# Nanobody mutations against a transcription regulator

Target, a transcription regulator or one domain of it: MGTSTDDSEASDEFPPEKRLEAPNTRLIKAGIATIPDMETLQECVAYENAHQNRTQILRRLKWKAEELREGEE

Starting nanobody: EVQLVESGGGLVQPGGSLTLSCAASGFTFSSYTMAWYRQAPGKKRELVAGITSSGRTFYADSVKGRFTISRDNAKNSVYLQMNSLRAEDTAVYYCAAINVGDPETFGTPYWGQGTLVTVSS

The predicted pose of the binder on its target:
Amino acid sequence: MGTSTDDSEASDEFPPEKRLEAPNTRLIKAGIATIPDMETLQECVAYENAHQNRTQILRRLKWKAEELREGEE
Amino acid sequence: EVQLVESGGGLVQPGGSLTLSCAASGFTFSSYTMAWYRQAPGKKRELVAGITSSGRTFYADSVKGRFTISRDNAKNSVYLQMNSLRAEDTAVYYCAAINVGDPETFGTPYWGQGTLVTVSS
Repeated sequence: MGTSTDDSEASDEFPPEKRLEAPNTRLIKAGIATIPDMETLQECVAYENAHQNRTQILRRLKWKAEELREGEE
Repeated sequence: EVQLVESGGGLVQPGGSLTLSCAASGFTFSSYTMAWYRQAPGKKRELVAGITSSGRTFYADSVKGRFTISRDNAKNSVYLQMNSLRAEDTAVYYCAAINVGDPETFGTPYWGQGTLVTVSS
């Protein structure tokens, strides 16, 4: 009974470590673009703050946060 | 004005338990991810645990199974239950609100003052 449709989404979830530690900035930016909600974005910010704390990446996260807020209204 | 006030730190024996508390004010607590960070002498600050506005939790590997983060939105408070404490858990623990709301300070957490946890025989 390993037929749950949630399995592929759970196993393919994109944690901040994967999203933010991609091998180049283009891939990191693409990963940030796929952030689906403010909670996931906040987890990414918390991760970045504890690791490389890169201004360029935090700026992309800021832009994504603004997009997500517009979508909620 | 944002304020985060930690309490509950102290001296405890290896294998012991402590509960840290953080009382928050000056922002809409229920919509923020809250986190605990720690910094031991001579080491970089590290993320310990976080909890999202919906209650989703995340933990550093070094504390999984031993620490539990929780929040009480009615009291504007976040908690860290620390069990099975070890000497390497000795650090100043900081409560933080993950700041994604203020454009001037985006990406810099709002920080508490820190509370010292010492695990020693």

The site was mostly helical. Target L41, V45, L61 and A65 formed a hydrophobic patch beside the basic K62 and R69, while target D37, E39 and E43 formed an acidic stretch near Q42. The nanobody's CDR3 covered the patch, CDR2 faced the acidic stretch, and CDR1 reached target Q42. Numbering is sequential along each chain.

All structures and effects here were predicted, and none was measured. Each design was built on and compared with the reference, the best design up to that point, initially the starting nanobody. Mutated residues always belong to the binder.

## Design 1: T52->K + I98->T + G101->W + F106->M

T52 rested against target E39, I98 against target Q42, V45 and A46, and F106 across the hydrophobic patch. G101 only grazed target R69. Evaluating these mutations suggested poorer binding. No reliable pose emerged, so the cause was unclear, although I98->T and F106->M may both have weakened nonpolar packing.

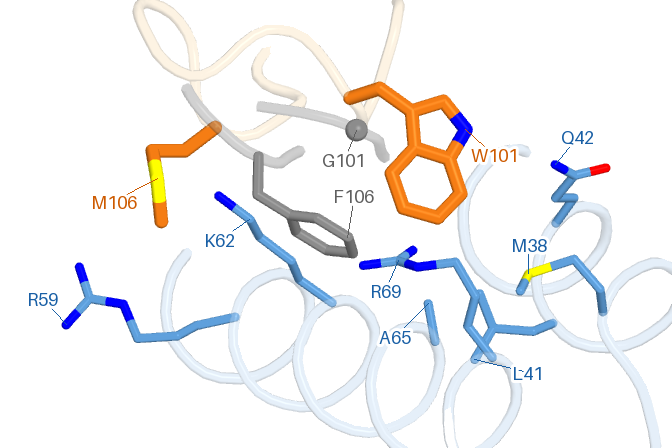
F106->M and G101->W near target L41, K62, A65 and R69, with old side chains gray, new ones orange and target residues blue. Only one of the repeated predictions is pictured each time, with dashes for its possible hydrogen bonds; some don't hold up in repeat predictions, and the text doesn't count them.

## Design 2: S31->K + V100->L + F106->M + G107->D

S31 brushed target Q42, V100 lay against target M38, L41, Q42 and V45, and F106 covered the patch. The G107 backbone hydrogen-bonded to target N49. Placed in the reference, the mutations shifted predicted binding unfavorably. The complex could not be modelled with confidence; larger side chains at 100 and 107 may have crowded CDR3.

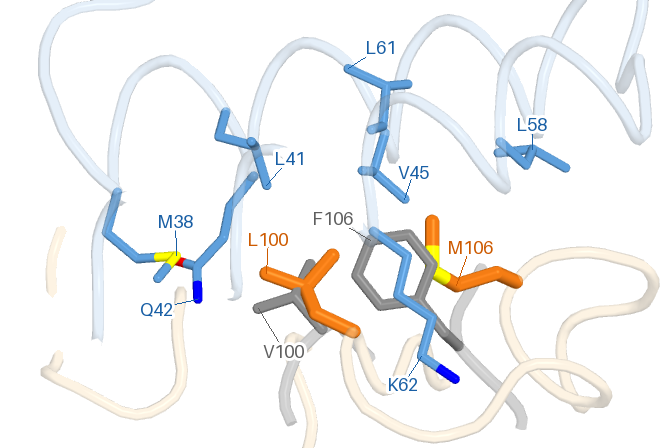
V100->L and F106->M with target M38, L41, V45 and L61.

## Design 3: S31->Y + P109->G

S31 sat at the margin by target Q42, and P109 leaned on target N49. Introducing tyrosine and glycine was predicted to leave binding about the same, and the reference was kept. Neither new residue held a lasting contact, and binder I98 lost target V45. The proline's packing therefore seemed dispensable here.

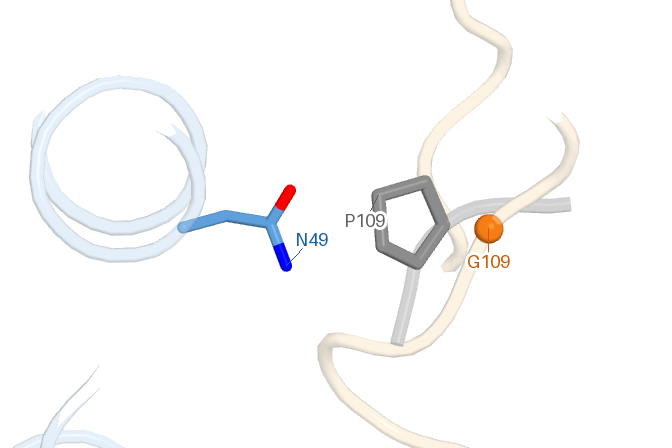
P109->G beside target N49.

## Design 4: F58->L + F106->Y

F58 in CDR2 lay over target E43 and A46, and F106 over the patch and target K62. With both replaced, the nanobody was predicted to bind more loosely than the reference. Its pose was uncertain. Leucine offers less flat surface, and a tyrosine hydroxyl is costly to bury, so either could have contributed.

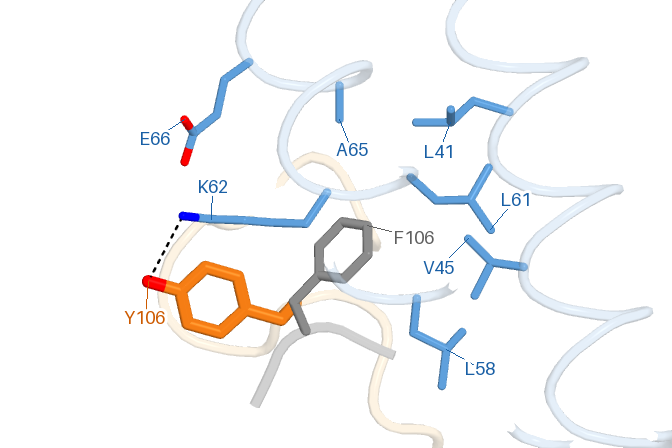
F106->Y with target L41, V45, L61, K62 and A65.

## Design 5: G101->E + F106->D

G101 had little contact with target R69, whereas F106 spanned the patch. Acidic residues at both positions tended to improve computed binding, and this design became the reference.

The pose shifted. E101 lay against target A65 and R69 and formed a salt bridge with the latter, while D106 traded the ring's packing for a salt bridge with target K62. Binder S53 gained hydrogen bonds to target Q42. Binder V100 reached target L61 but lost target Q42 and its backbone bond to target R69. Matching the site's basic edge probably helped, though neither mutation was tried alone.

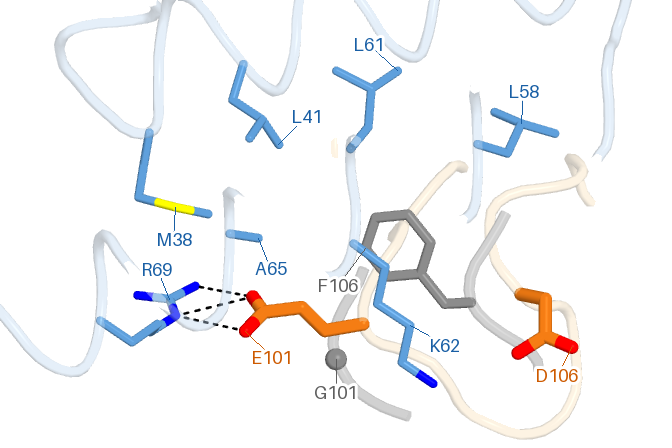
F106->D and G101->E with target L61, K62, A65 and R69.

## Design 6: T52->N + T105->Y + D106->F + T108->K

T52 touched target E39 and Q42, and D106 paired with target K62. T105 had no stable partner, and T108 skimmed target N49, N53 and L58. Assessment of the set suggested poorer binding. F106 covered the patch again and N52 kept target E39, but Y105 and K108 found no lasting partners. Losing the salt bridge and the bonds from binder S53 to target Q42 may have outweighed the recovered packing.

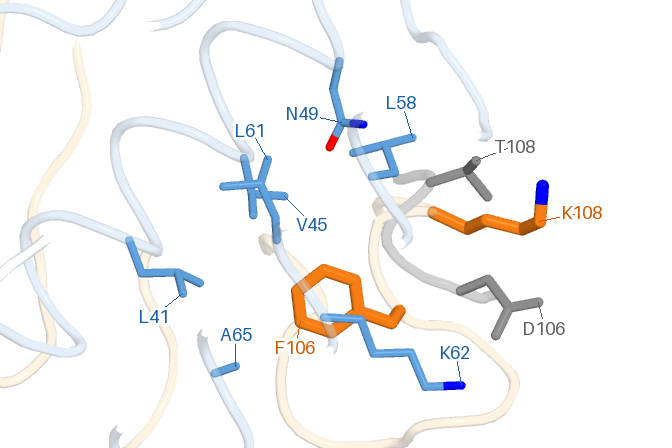
D106->F and T108->K with target V45, N49, L61 and K62.

## Design 7: T52->S + S54->R

In CDR2, T52 contacted target E39 and Q42, and S54 hydrogen-bonded to target E39. In the reference, these mutations moved predicted binding downward. S52 hydrogen-bonded to target E39, while R54 lay against it without forming a salt bridge. Binder T33 and S53 both lost their hydrogen bonds to target Q42, a plausible source of the decline.

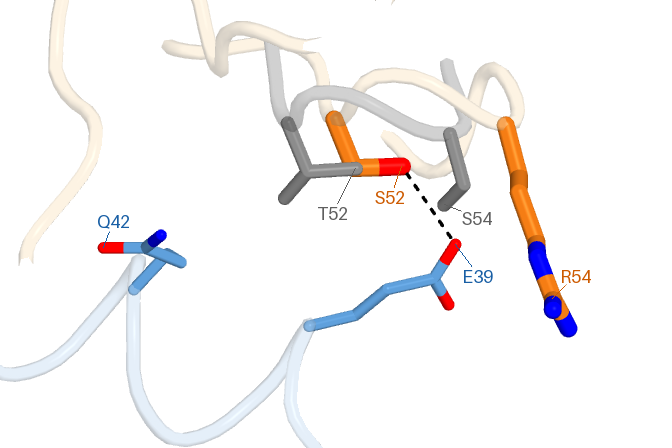
T52->S and S54->R with target E39 and Q42.

## Design 8: D106->F + T108->K

D106 held the salt bridge to target K62, and T108 sat at the interface's rim. Introducing just these two mutations from design 6 was expected to lower binding. The pose moved, F106 settled on the patch, and K108 made no steady contact. Binder S53 again let go of target Q42, suggesting that changes in CDR3 could disturb CDR2's grip.

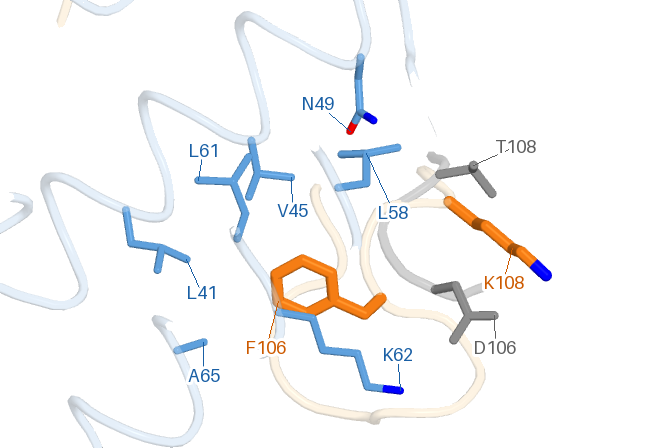
D106->F and T108->K with target L41, V45, N49, L58 and K62.

## Design 9: F58->W + V100->L

F58 covered target E43 and A46, and V100 now sat against target V45, L61 and K62. Enlarging both gave a far looser predicted binder than the reference. No dependable pose was found. Since both replacements were still hydrophobic, size or shape was the likelier problem.

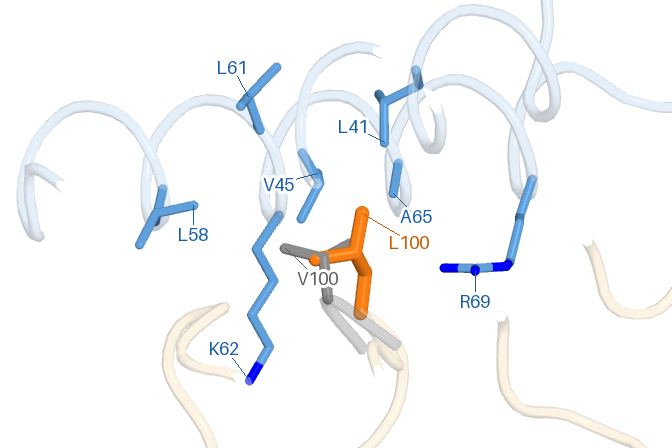
V100->L with target L41, V45, L61 and K62.

## Design 10: S53->R + F58->S + G107->P + P109->V

S53 hydrogen-bonded to target Q42, F58 lay on target E43 and A46, and G107 and P109 both met target N49. Together, the mutations greatly worsened computed binding and left the pose unresolved. Several causes were plausible: the loss of serine's small hydroxyl side chain, the loss of an aromatic ring, or a rigid proline where glycine's backbone had made a hydrogen bond.

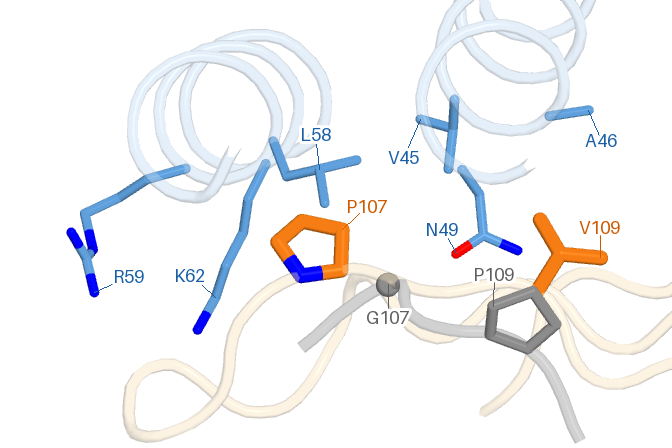
G107->P and P109->V with target V45, A46, N49 and L58.

## Design 11: V100->T + E101->N

V100 touched target V45, L61 and K62, and E101 paired with target R69. Evaluation of this pair suggested much poorer binding, with no trustworthy pose. Neutral asparagine could not have kept the salt bridge, which may have mattered, but its effect could not be separated from that of threonine.

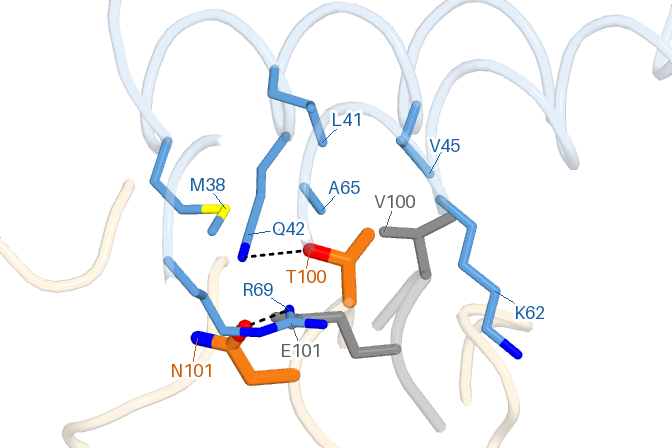
V100->T and E101->N with target V45, K62, A65 and R69.

## Design 12: D102->R + D106->F

D102 had no consistent target contact, while D106 was bridged to target K62. Replacing both acids in the reference shifted modelled binding unfavorably. In an altered pose, R102 stayed unengaged and F106 met target V45, L61, K62 and A65. Binder S53 lost its bonds to target Q42. A more positive CDR3 may also have suited the basic edge less well.

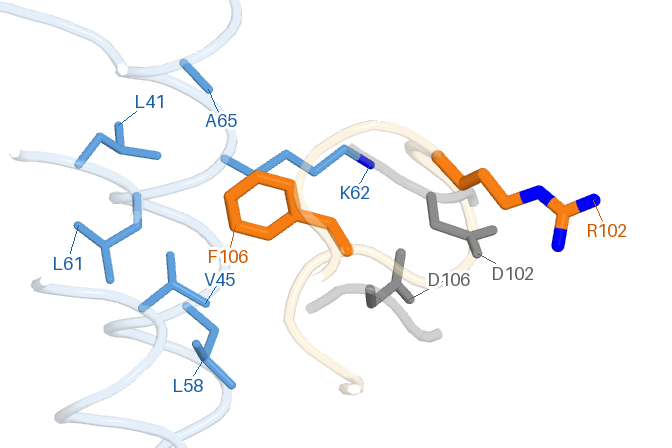
D106->F and D102->R with target V45, L61, K62 and A65.

## Design 13: S54->N + R56->Y + V100->I + P109->S

S54 and R56 contacted target E39, and R56 also formed a salt bridge with target D37. V100 sat on the patch and P109 on target N49. Introducing these mutations was predicted to lower binding sharply. With no reliable pose, the lost charge at 56 and the extra bulk at 100 remained only possible explanations.

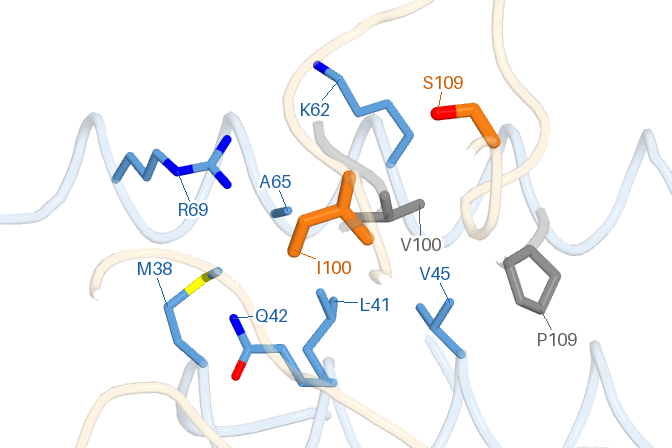
V100->I and P109->S with target L41, Q42, V45 and K62.

## Design 14: T52->N + E101->G + D106->F + T108->K

T52 touched target E39 and Q42, E101 and D106 paired with target R69 and K62 respectively, and T108 was peripheral. The mutated nanobody was a looser predicted binder than the reference. F106 regained the patch and N52 kept target E39, but G101 hardly reached target R69 and K108 had no firm partner. Losing both salt bridges and binder S53's bonds to target Q42 probably contributed.

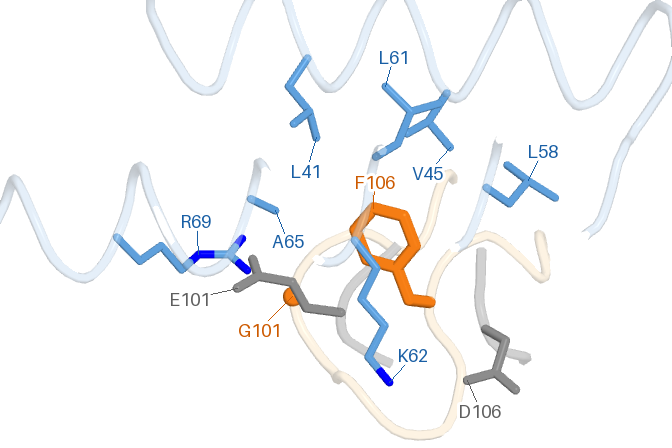
D106->F and E101->G with target V45, L61, K62 and R69.

## Design 15: T33->S + R56->Y + I98->V + E101->Y

T33 hydrogen-bonded to target Q42, and I98 touched target A46. R56 and E101 made salt bridges with target D37 and R69 respectively. This combination tended to worsen predicted binding.

S33 kept its hydrogen bond, Y56 lay on target E39, and V98 made only glancing contact. Y101 spread over target M38, A65, E66 and R69 and bonded to the target A65 backbone. That added surface apparently did not repay the lost salt bridges and binder S53's lost hold on target Q42.

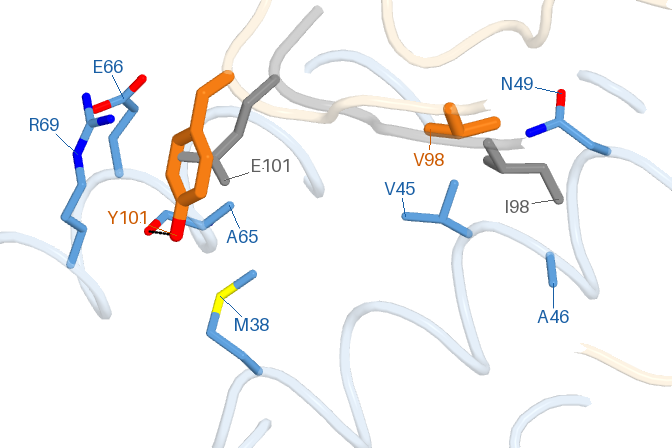
E101->Y and I98->V with target M38, V45, A46, A65 and R69.

## Design 16: R56->K + V100->Y

R56 engaged target D37 and E39, and V100 nestled against target V45, L61 and K62. Assessing these mutations suggested far poorer binding, and the binder could not be placed reliably. Lysine preserved the charge, so the bulky tyrosine was the stronger suspect, although it was not tested alone.

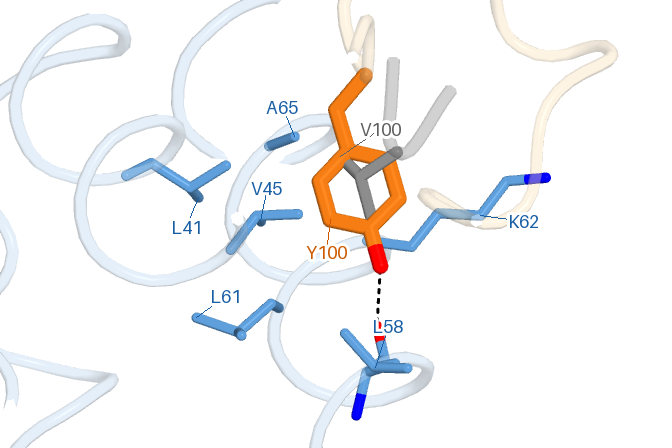
V100->Y with target L41, V45, L61 and K62.

## Design 17: T33->G + S54->R + V100->T + D106->F

T33 and S54 hydrogen-bonded to target Q42 and E39 respectively. V100 sat on the patch, and D106 paired with target K62. Placed in the reference, the mutations produced a large favorable shift in predicted binding, and all were carried forward.

F106 covered the patch, while T100 touched target L41, Q42 and V45 and restored the backbone bond to target R69. G33 only grazed target Q42, and R54 lay against target E39, to which binder T52 and R56 gained hydrogen bonds. Binder E101 lost some packing but kept its salt bridge.

Unlike in earlier returns to F106, binder S53 stayed bonded to target Q42. Removing the side chain at 33 may have let CDR2 and CDR3 seat together. No single mutation could be credited, however, and the other three had each appeared in designs with poorer predictions.

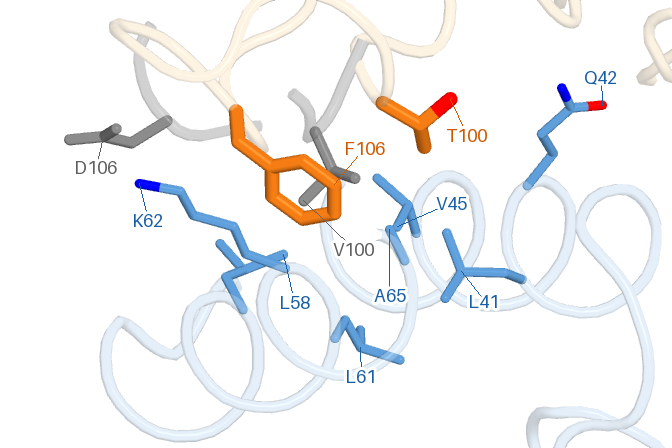
V100->T and D106->F with target L41, Q42, V45, L61 and K62.

## Design 18: G33->I + R56->H + I98->W + F106->Q

G33 lay near target Q42, and R56 hydrogen-bonded to target E39 and T40. I98 contacted target Q42, V45 and A46, and F106 covered the patch. Introducing these mutations was expected to lower binding greatly. No convincing pose remained. Crowding at 33 and 98, a shorter reach at 56 or a polar amide on the patch could each have contributed.

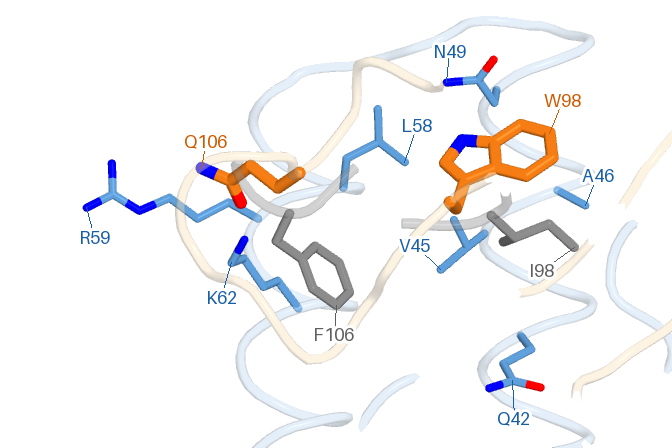
F106->Q and I98->W with target Q42, V45, A46 and K62.

## The final design: T33->G + S54->R + V100->T + G101->E

Design 17 was the best overall, with a confidently modelled interface and far better predicted binding than the start. It retained E101 from design 5, while position 106 had returned to phenylalanine.

Final sequence: EVQLVESGGGLVQPGGSLTLSCAASGFTFSSYGMAWYRQAPGKKRELVAGITSRGRTFYADSVKGRFTISRDNAKNSVYLQMNSLRAEDTAVYYCAAINTEDPETFGTPYWGQGTLVTVSS

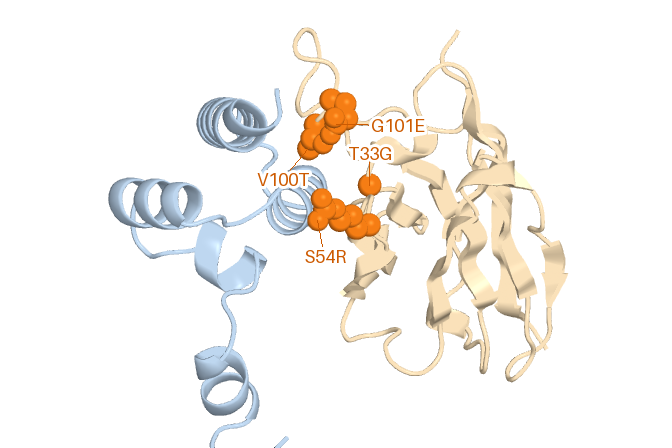
The final complex, with the target pale blue, the binder pale orange and side chains that differ from the start as orange spheres.

## What this target wanted from a binder

In CDR3, the predictions favored F106 on the hydrophobic patch, I98 and a compact threonine or valine at 100 beside it, and an acid at 101 facing target R69. Aspartate at 106 offered an alternative by pairing with target K62. Returning to phenylalanine came with a gain only when binder S53 kept its bonds to target Q42.

In CDR2, they favored hydrogen-bonding side chains: T52 for target E39, S53 for target Q42, and R56 for target E39 and T40. Binder F58 supplied an aromatic face over target E43 and A46. Binder G33 and R54 were favored only as part of a combination. Framework Y37 and L47 and the backbones of binder P103 and G107 added support.

The predictions disfavored every design that enlarged position 100 or replaced R56, F58, I98, E101 or G107, although these mutations always came with others. Extra positive charge at 102 or 108 found no steady partner. Overall, the favored binder covered the patch without giving up the polar contacts on either side.